Mutations in a minibinder against an ArsR family regulator

The starting design is a 75-residue minibinder that lays a strand and a helix against its target, an ArsR family transcriptional regulator from the TACK group. All structures and outcomes here are computed, and none has been measured.

Target sequence: MGENPEYKVRRGIWIEGDVMYVAGEEFIEKVASALASLTRLRILGLIYKEEMGIEDLAEKLSQSKANISTHVKRLEEANIVRAIYIPGHRGVKKIAKPTIKEIRILLHELSKEVEERMKEVPLPPEEEFRE

Starting binder sequence: VNLKDLPPGDTEYILTIRIAIDPDGEVIFIAQLSTNGVPGEPVVVTDEESNEIAEDWIADVNEERARRARGSIPQ

The two are predicted to dock like this:
């Protein structure tokens, strides 16, 4: 998995490989708002381990299917989760799965120099946390 | 990491949230702040701490918007 080309003066939300990049105040707010819910973070944790349907998520989190569906929709709108629809017992079953493993947020000034450095920030080493 | 405690100005901050699985098979969240391209110490955070980090992002964005409105920075 190689790094993509340089980004110059970019604002928005974009995904490269397993990493979501977020730059610009309105886009940071959109992604942060999607993550500013304990329930949505717990959904992310569960589906990161294995993709899961709305019914299973509702059961595991002790919440209604309607509440879970709303939370999944908000994560989809921020491109953090995607849904697939498969045949189920009562018609179609909505399965939530993650789109990314990491979110990188550029927090202060947005400038050409800062955007060029975003791609060069190393990922945290996983081995520090395996044991 | 509380971004409101960081000095303002030309310092560049990139906050990373990564989802990983620990040796016990449990999902963990890892936060890391990079300053001027130099990665800081990664920290394992709970889902509650991750929520607080996201709330802090919203607060920091709103404070930056207010600062820019007072300063009239062209886009």
């Amino acid at each position: 998995m190689g790094e993509n080309p340089e980004y110059k003066v970019r604002r928005g939300i974009w995904i490269e490989g397993d990493v979501m990049y977020v730059a610009g105040e309105e886009f940071i707010e959109k992604v942060a708002s999607a993550l500013a819910s304990l329930t949505r973070l717990r959904i992310l944790g569960l589906i990161y381990k294995e993709e899961m349907g709305i019914e299973d998520l509702a059961e595991k989190l002790s919440q209604s299917k309607a509440n879970i569906s709303t939370h999944v929709k908000r994560l989809e709108e921020a491109n953090i989760v995607r849904a697939i629809y498969i045949p189920g017992h009562r018609g179609v079953k909505k399965i939530a799965k993650p789109t990314i493993k990491e979110i990188r947020i550029l927090l202060h000034e947005l400038s050409k120099e800062v955007e060029e450095r975003m791609k060069e920030v190393p990922l945290p080493p996983e081995e520090e946390f395996r044991e | 990491v509380n971004l409101k405690d960081l000095p303002p100005g030309d310092t560049e901050y990139i906050l990373t949230i990564r989802i990983a699985i620990d040796p016990d098979g449990e999902v963990i969240f890892i936060a890391q702040l990079s300053t001027n391209g130099v990665p800081g110490e990664p920290v394992v955070v709970t889902d509650e701490e991750s929520n607080e980090i996201a709330e802090d992002w919203i607060a920091d964005v709103n404070e930056e918007r207010a600062r820019r409105a007072r300063g009239s920075i062209p886009q």

The binder's first strand pairs with a target strand, with backbone hydrogen bonds from Y13, L15, I17 and I19 to target L107, I105, I103 and K101. Binder I19, I21 and V27 gather around target Y48. The binder helix covers target A32, L35, A36 and L41, with salt bridges at either end. Each design below is made from the running best, initially this one, and its mutations carry forward only where stated.

R18D+V27K+A54Y scores far below the starting design. No reliable pose emerges, so explanations rest on the old contacts. Lysine at 27 may be repelled by target K49, aspartate at 18 may be repelled by target E102, and tyrosine may not fit where A54 meets target L35 and A36.

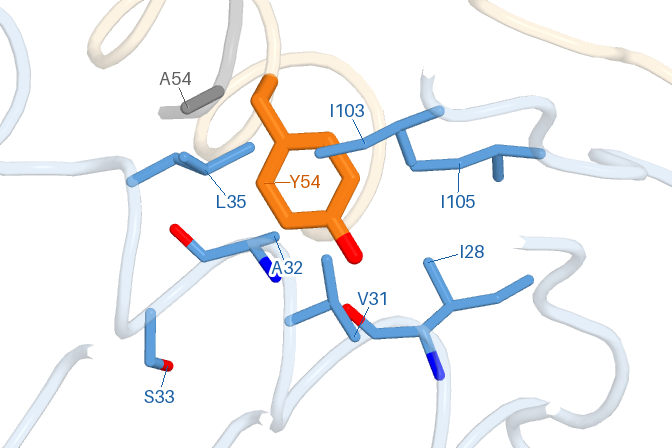
A54Y laid onto the earlier pose, with the old side chain in gray, the new one in orange, and target residues including A32, L35 and I105 in blue. Here and below, any dashes link polar atoms that lie close in one sampled model; only those that persist from model to model count as bonds in the text.

T16A+N51E leaves predicted affinity about the same. The binder docks differently: position 16 trades target E102 and R104 for L106 and M118, and position 51 loses its hydrogen bond to the target S37 backbone. The new arrangement may offset what is lost.

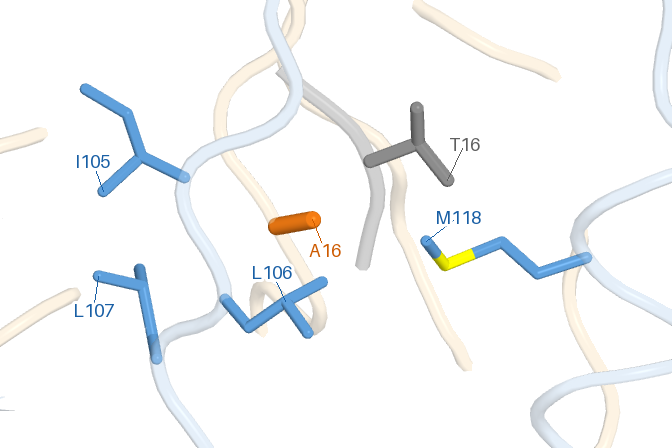
T16A near target L106 and M118, with the old binder laid onto the new pose.

I21Y+I30Y underperforms in silico. Y21 keeps contact with target Y48 and adds K49, while position 30 stays off the interface. Binder E48 gains a salt bridge to target R42, but the I19 backbone loses its hydrogen bond to target Y48, perhaps because the larger ring disturbs this corner.

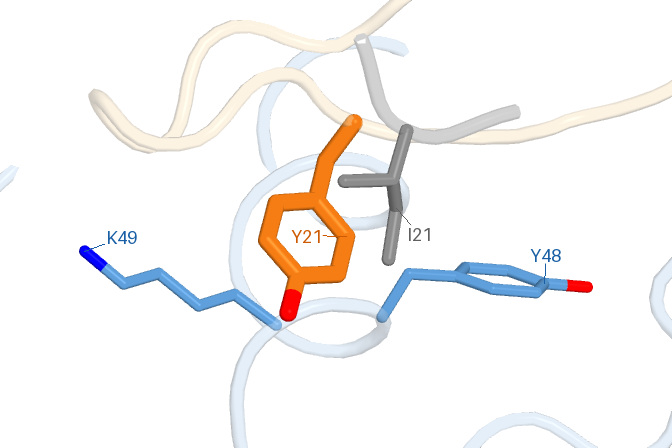
I21Y beside target Y48 and K49.

With R18A+E64D, predicted affinity decreases. The binder can no longer be placed with confidence. R18 originally rests on target E102, whereas E64 only grazes target E25, so removing a positive side chain beside an acidic one is a plausible but unisolated cause.

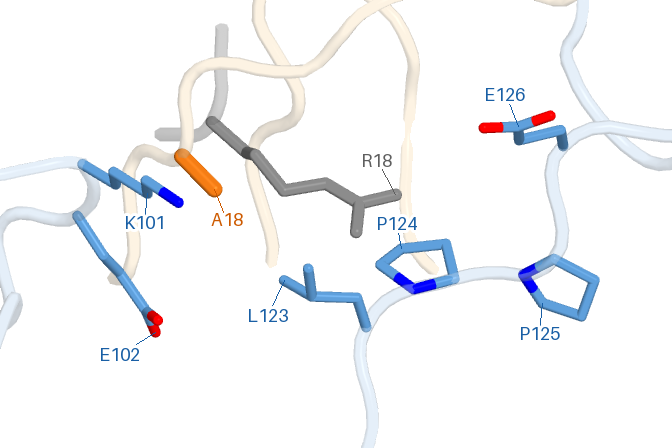
R18A with target K101, E102 and L123 through E126.

D47E scores level with the running best. The longer acid keeps the salt bridge to target R42 and leans on that arginine instead of target L38, suggesting that either length fits.

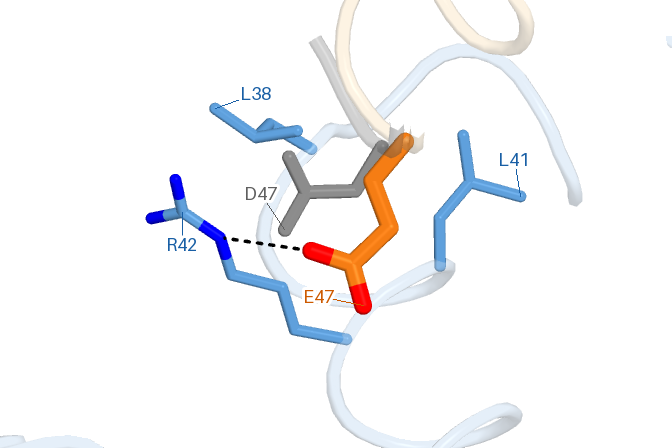
D47E with target L38, L41 and R42.

Y13N+P42Q is a poorer predicted binder. N13 preserves the backbone pairing with target L107 but loses the tyrosine's contact with target H108. Position 42 makes no lasting contact in either form, so the missing aromatic surface is the likelier cause, although replacing proline could also loosen the binder's loop.

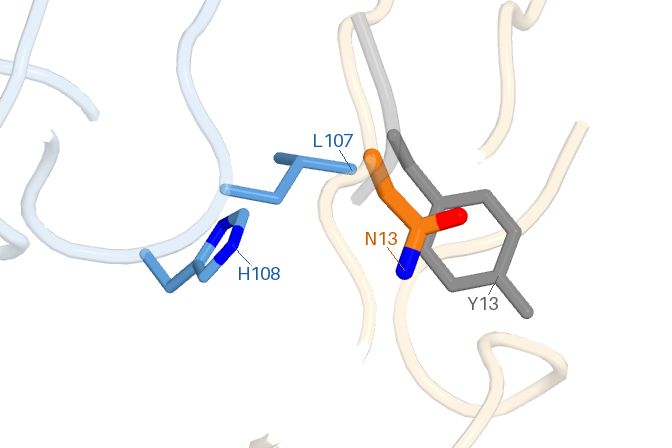
Y13N beside target L107 and H108.

L15V makes little difference to predicted affinity. Valine no longer reaches target L107, but the backbone hydrogen bond to target I105 persists. Strand pairing appears to matter more here than side-chain length.

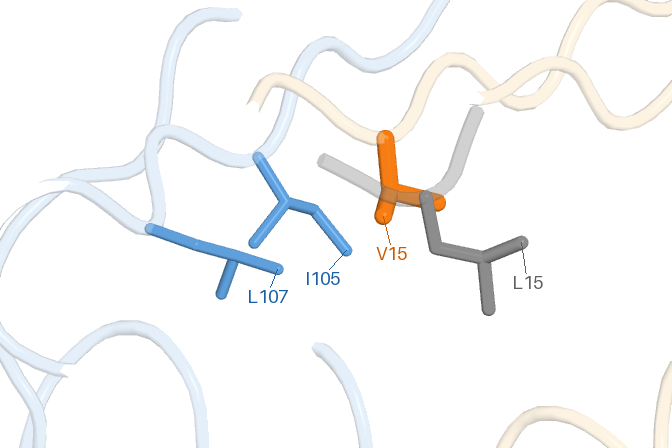
L15V beside target I105 and L107.

D60V+E64Y outperforms the starting design in silico and becomes the running best. Previously, D60 has no stable partner and E64 only skims target E25. In a shifted pose, V60 meets target L107, and Y64 lies against target E25, L110 and V114. Replacing acids with hydrophobic and aromatic groups probably suits this largely nonpolar patch, though the two contributions cannot be separated.

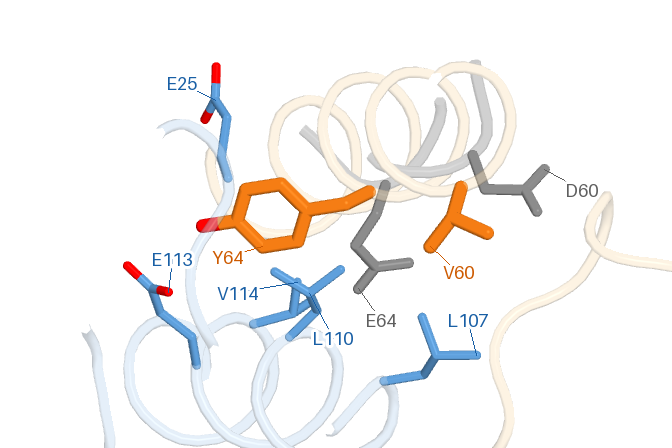
D60V+E64Y with target E25, L107, L110 and V114, the old binder laid onto the new pose.

A54I+R67Y is computed to be unfavorable. Alanine sits against target A36, whereas isoleucine only brushes target L35, and neither residue at 67 engages the target. The pose moves and V60 leaves target L107, as might happen if a branched side chain wedged the helix away.

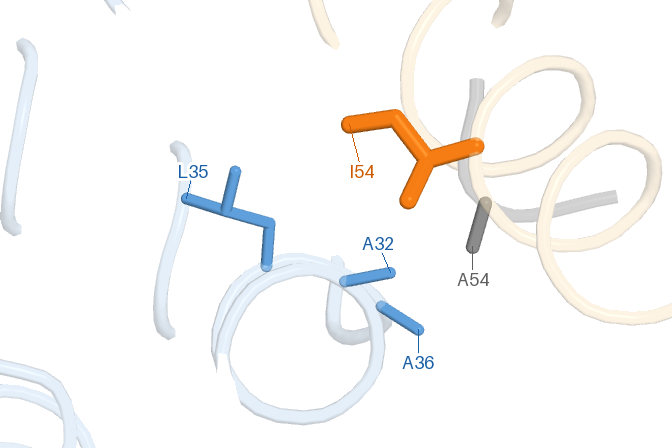
A54I with target A32, L35 and A36.

I21M+I58M+Y64L scores below the running best. Position 21 slides from target Y48 to K49, position 58 moves from target A32 to E29, and L64 falls short of target V114. Both flexible methionines end up against charged residues, so poorer hydrophobic packing is a reasonable inference.

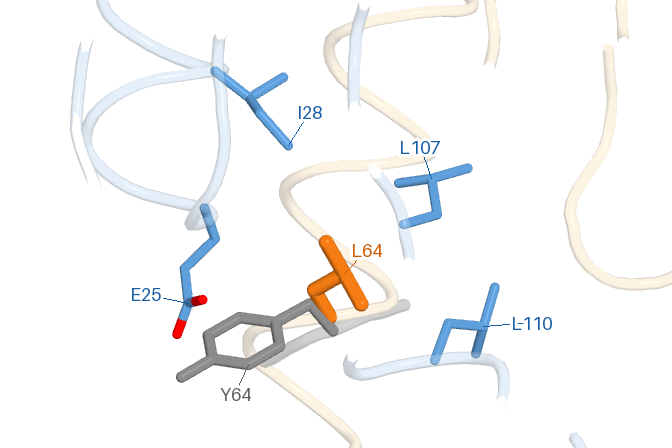
Y64L near target E25 and L110, with the old binder laid onto the new pose.

Predicted affinity decreases sharply with G9Q+T16N+V27D. The design yields no dependable pose. In the running best, the G9 backbone bonds to target E115, T16 touches target E102, and V27 nestles among target G45, Y48 and K49. Both charges tried at 27 accompany large losses, suggesting a need for a nonpolar group, although neither is tested alone.

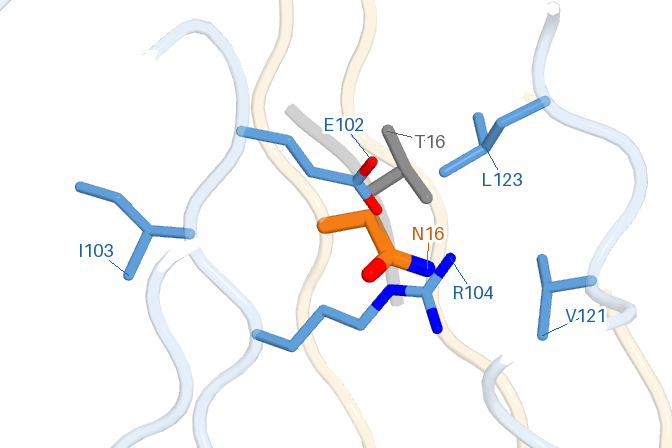
T16N with target E102, I103 and R104.

With D47P, predicted affinity increases, and the mutation is carried forward. Proline gives up the salt bridge to target R42 and only lightly touches target L38 and L41, while V60 loses target L107. The contacts do not explain the gain, though proline is often well accommodated near the start of a helix.

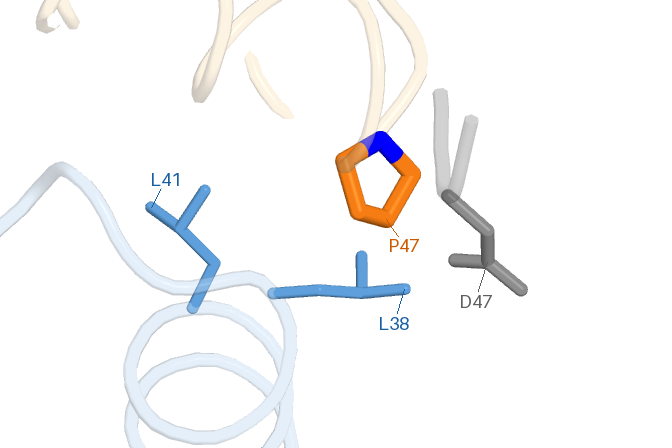
D47P near target L38 and L41, with the old binder laid onto the new pose.

I19T+F29L+R68K is a much poorer predicted binder. T19 still touches target Y48, but its backbone no longer bonds to target Y48 or K101. K68 lacks the arginine's salt bridge to target E25, while L29 retains contact with target L41. Weakening both the strand's end and a helix anchor may account for the drop.

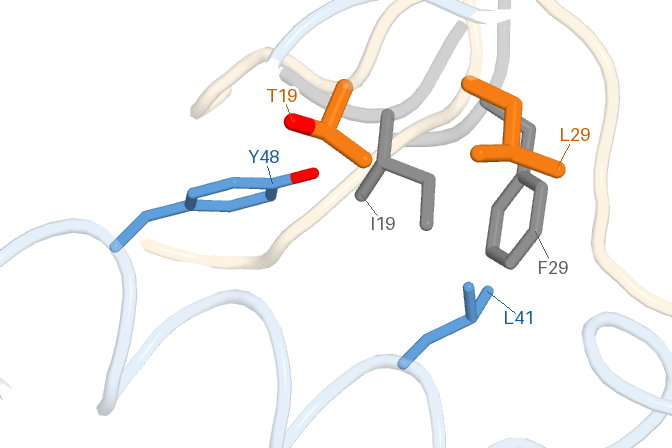
I19T+F29L with target Y48 and L41, the old binder laid onto the new pose.

R65L+P74H underperforms by a wide margin in silico. L65 stays against target E25 but cannot form the salt bridge to target E29. H74 loses the proline's contacts with target R117 and V121, including a backbone hydrogen bond. The pose shifts, and either loss could be responsible.

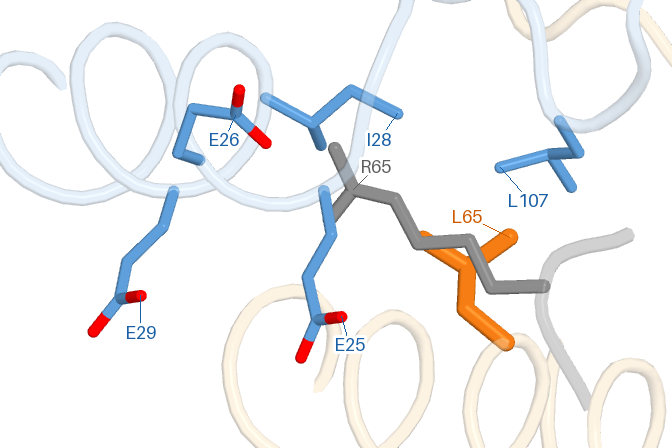
R65L with target E25, I28 and E29.

P47D+S50L scores above the running best and replaces it. D47 recovers the salt bridge to target R42, and leucine takes over from serine against target L41. Since position 47 reverts, this design differs from the lower-ranked D60V+E64Y design only by S50L. That isolates a benefit from leucine, presumably through better hydrophobic contact with target L41.

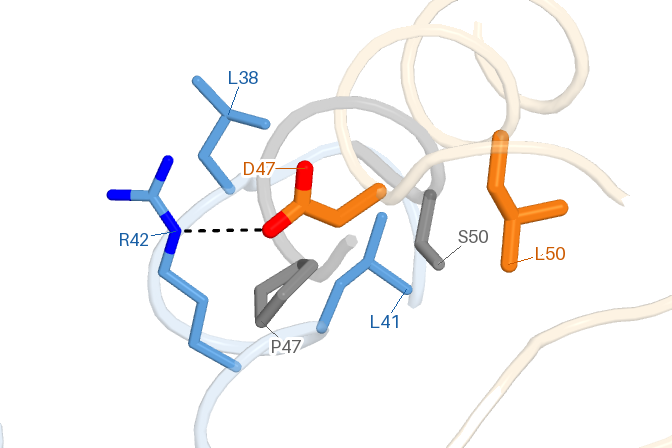
P47D+S50L with target L38, L41 and R42.

E12R+N51E+W57A is computed to be favorable, and all three mutations are kept. Position 12 leaves target Y7, retains H108, and gains L106 and E128, with a hydrogen bond to the latter's backbone. E51 loses the hydrogen bond to target S37 but reaches L38. A57 surrenders most of the tryptophan's packing against target A32, L35 and I105. As the pose shifts, binder G9 and D10 bond to target E109 and H108. Less bulk may let the binder resettle, but no single mutation can be credited.

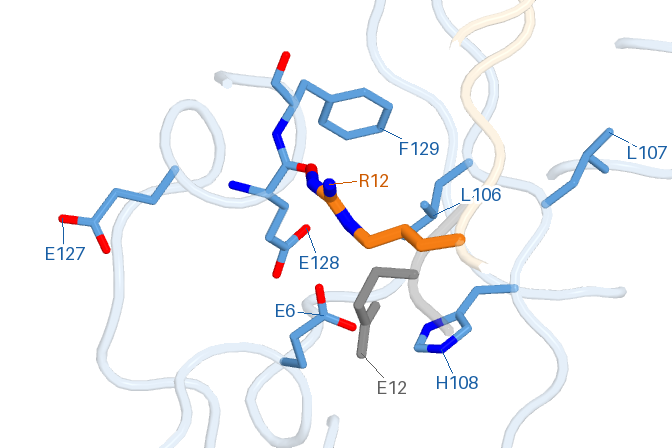
E12R with target L106, H108, E128 and F129.

Predicted affinity decreases with Y64T+R65Y. Y64 spans target L107, H108 and E109, whereas threonine makes only glancing contact with target E25 and E109. Tyrosine at 65 forfeits the salt bridges to target E25 and E29. The binder loop's bonds from G9 and D10 also disappear, suggesting that this end of the helix helps hold the pose.

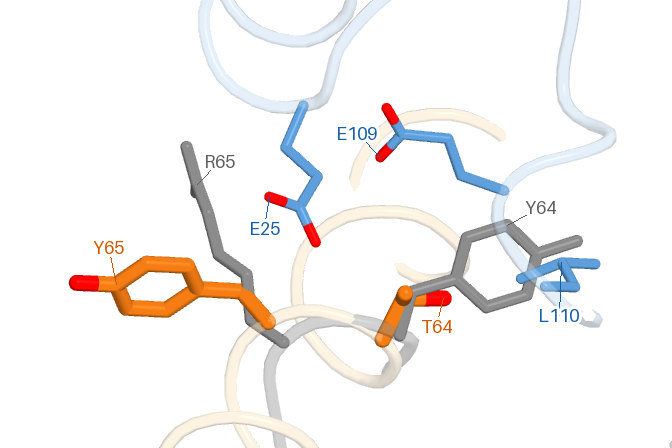
Y64T+R65Y near target E25, E109 and L110, with the old binder laid onto the new pose.

The best design overall carries E12R+S50L+N51E+W57A+D60V+E64Y. It scores far above the starting design, and its interface is predicted with confidence.

Final binder sequence: VNLKDLPPGDTRYILTIRIAIDPDGEVIFIAQLSTNGVPGEPVVVTDEELEEIAEDAIAVVNEYRARRARGSIPQ

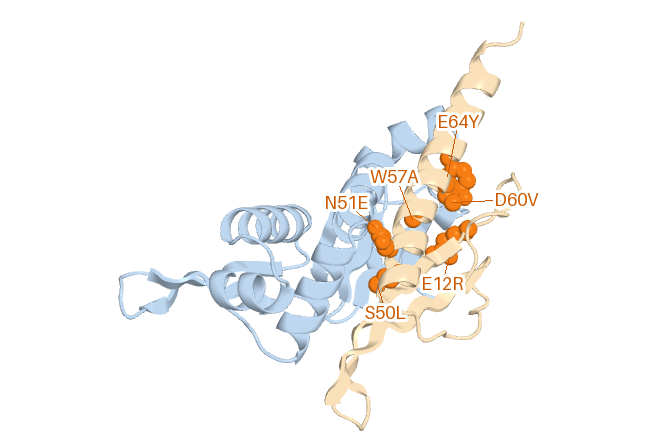
The final complex, with the target in pale blue, the binder in pale orange, and side chains that differ from the start as orange spheres.

The predictions favor a binder whose positions 13, 15, 17 and 19 pair by backbone with target K101 through L107. Around that strand, they favor an aromatic residue at 13, arginine at 18 beside target E102, and branched hydrophobic residues at 19, 21 and 27 around target Y48. Position 15 accepts leucine or valine, and arginine at 12 can reach target E128.

On the binder helix, they favor leucine at 50 against target L41, alanine at 54, isoleucine at 58, valine at 60 with tyrosine at 64 near target L107, and arginines at 65 and 68 facing the acidic patch of target E25 and E29. Position 47 accepts an acid or proline, and tryptophan at 57 is dispensable in the final context. The changes to avoid, all inferred from combined mutations, are charge at 27, bulk at 54, a polar residue at 19, loss of the rings at 13 or 64, and removal of arginine at 18, 65 or 68.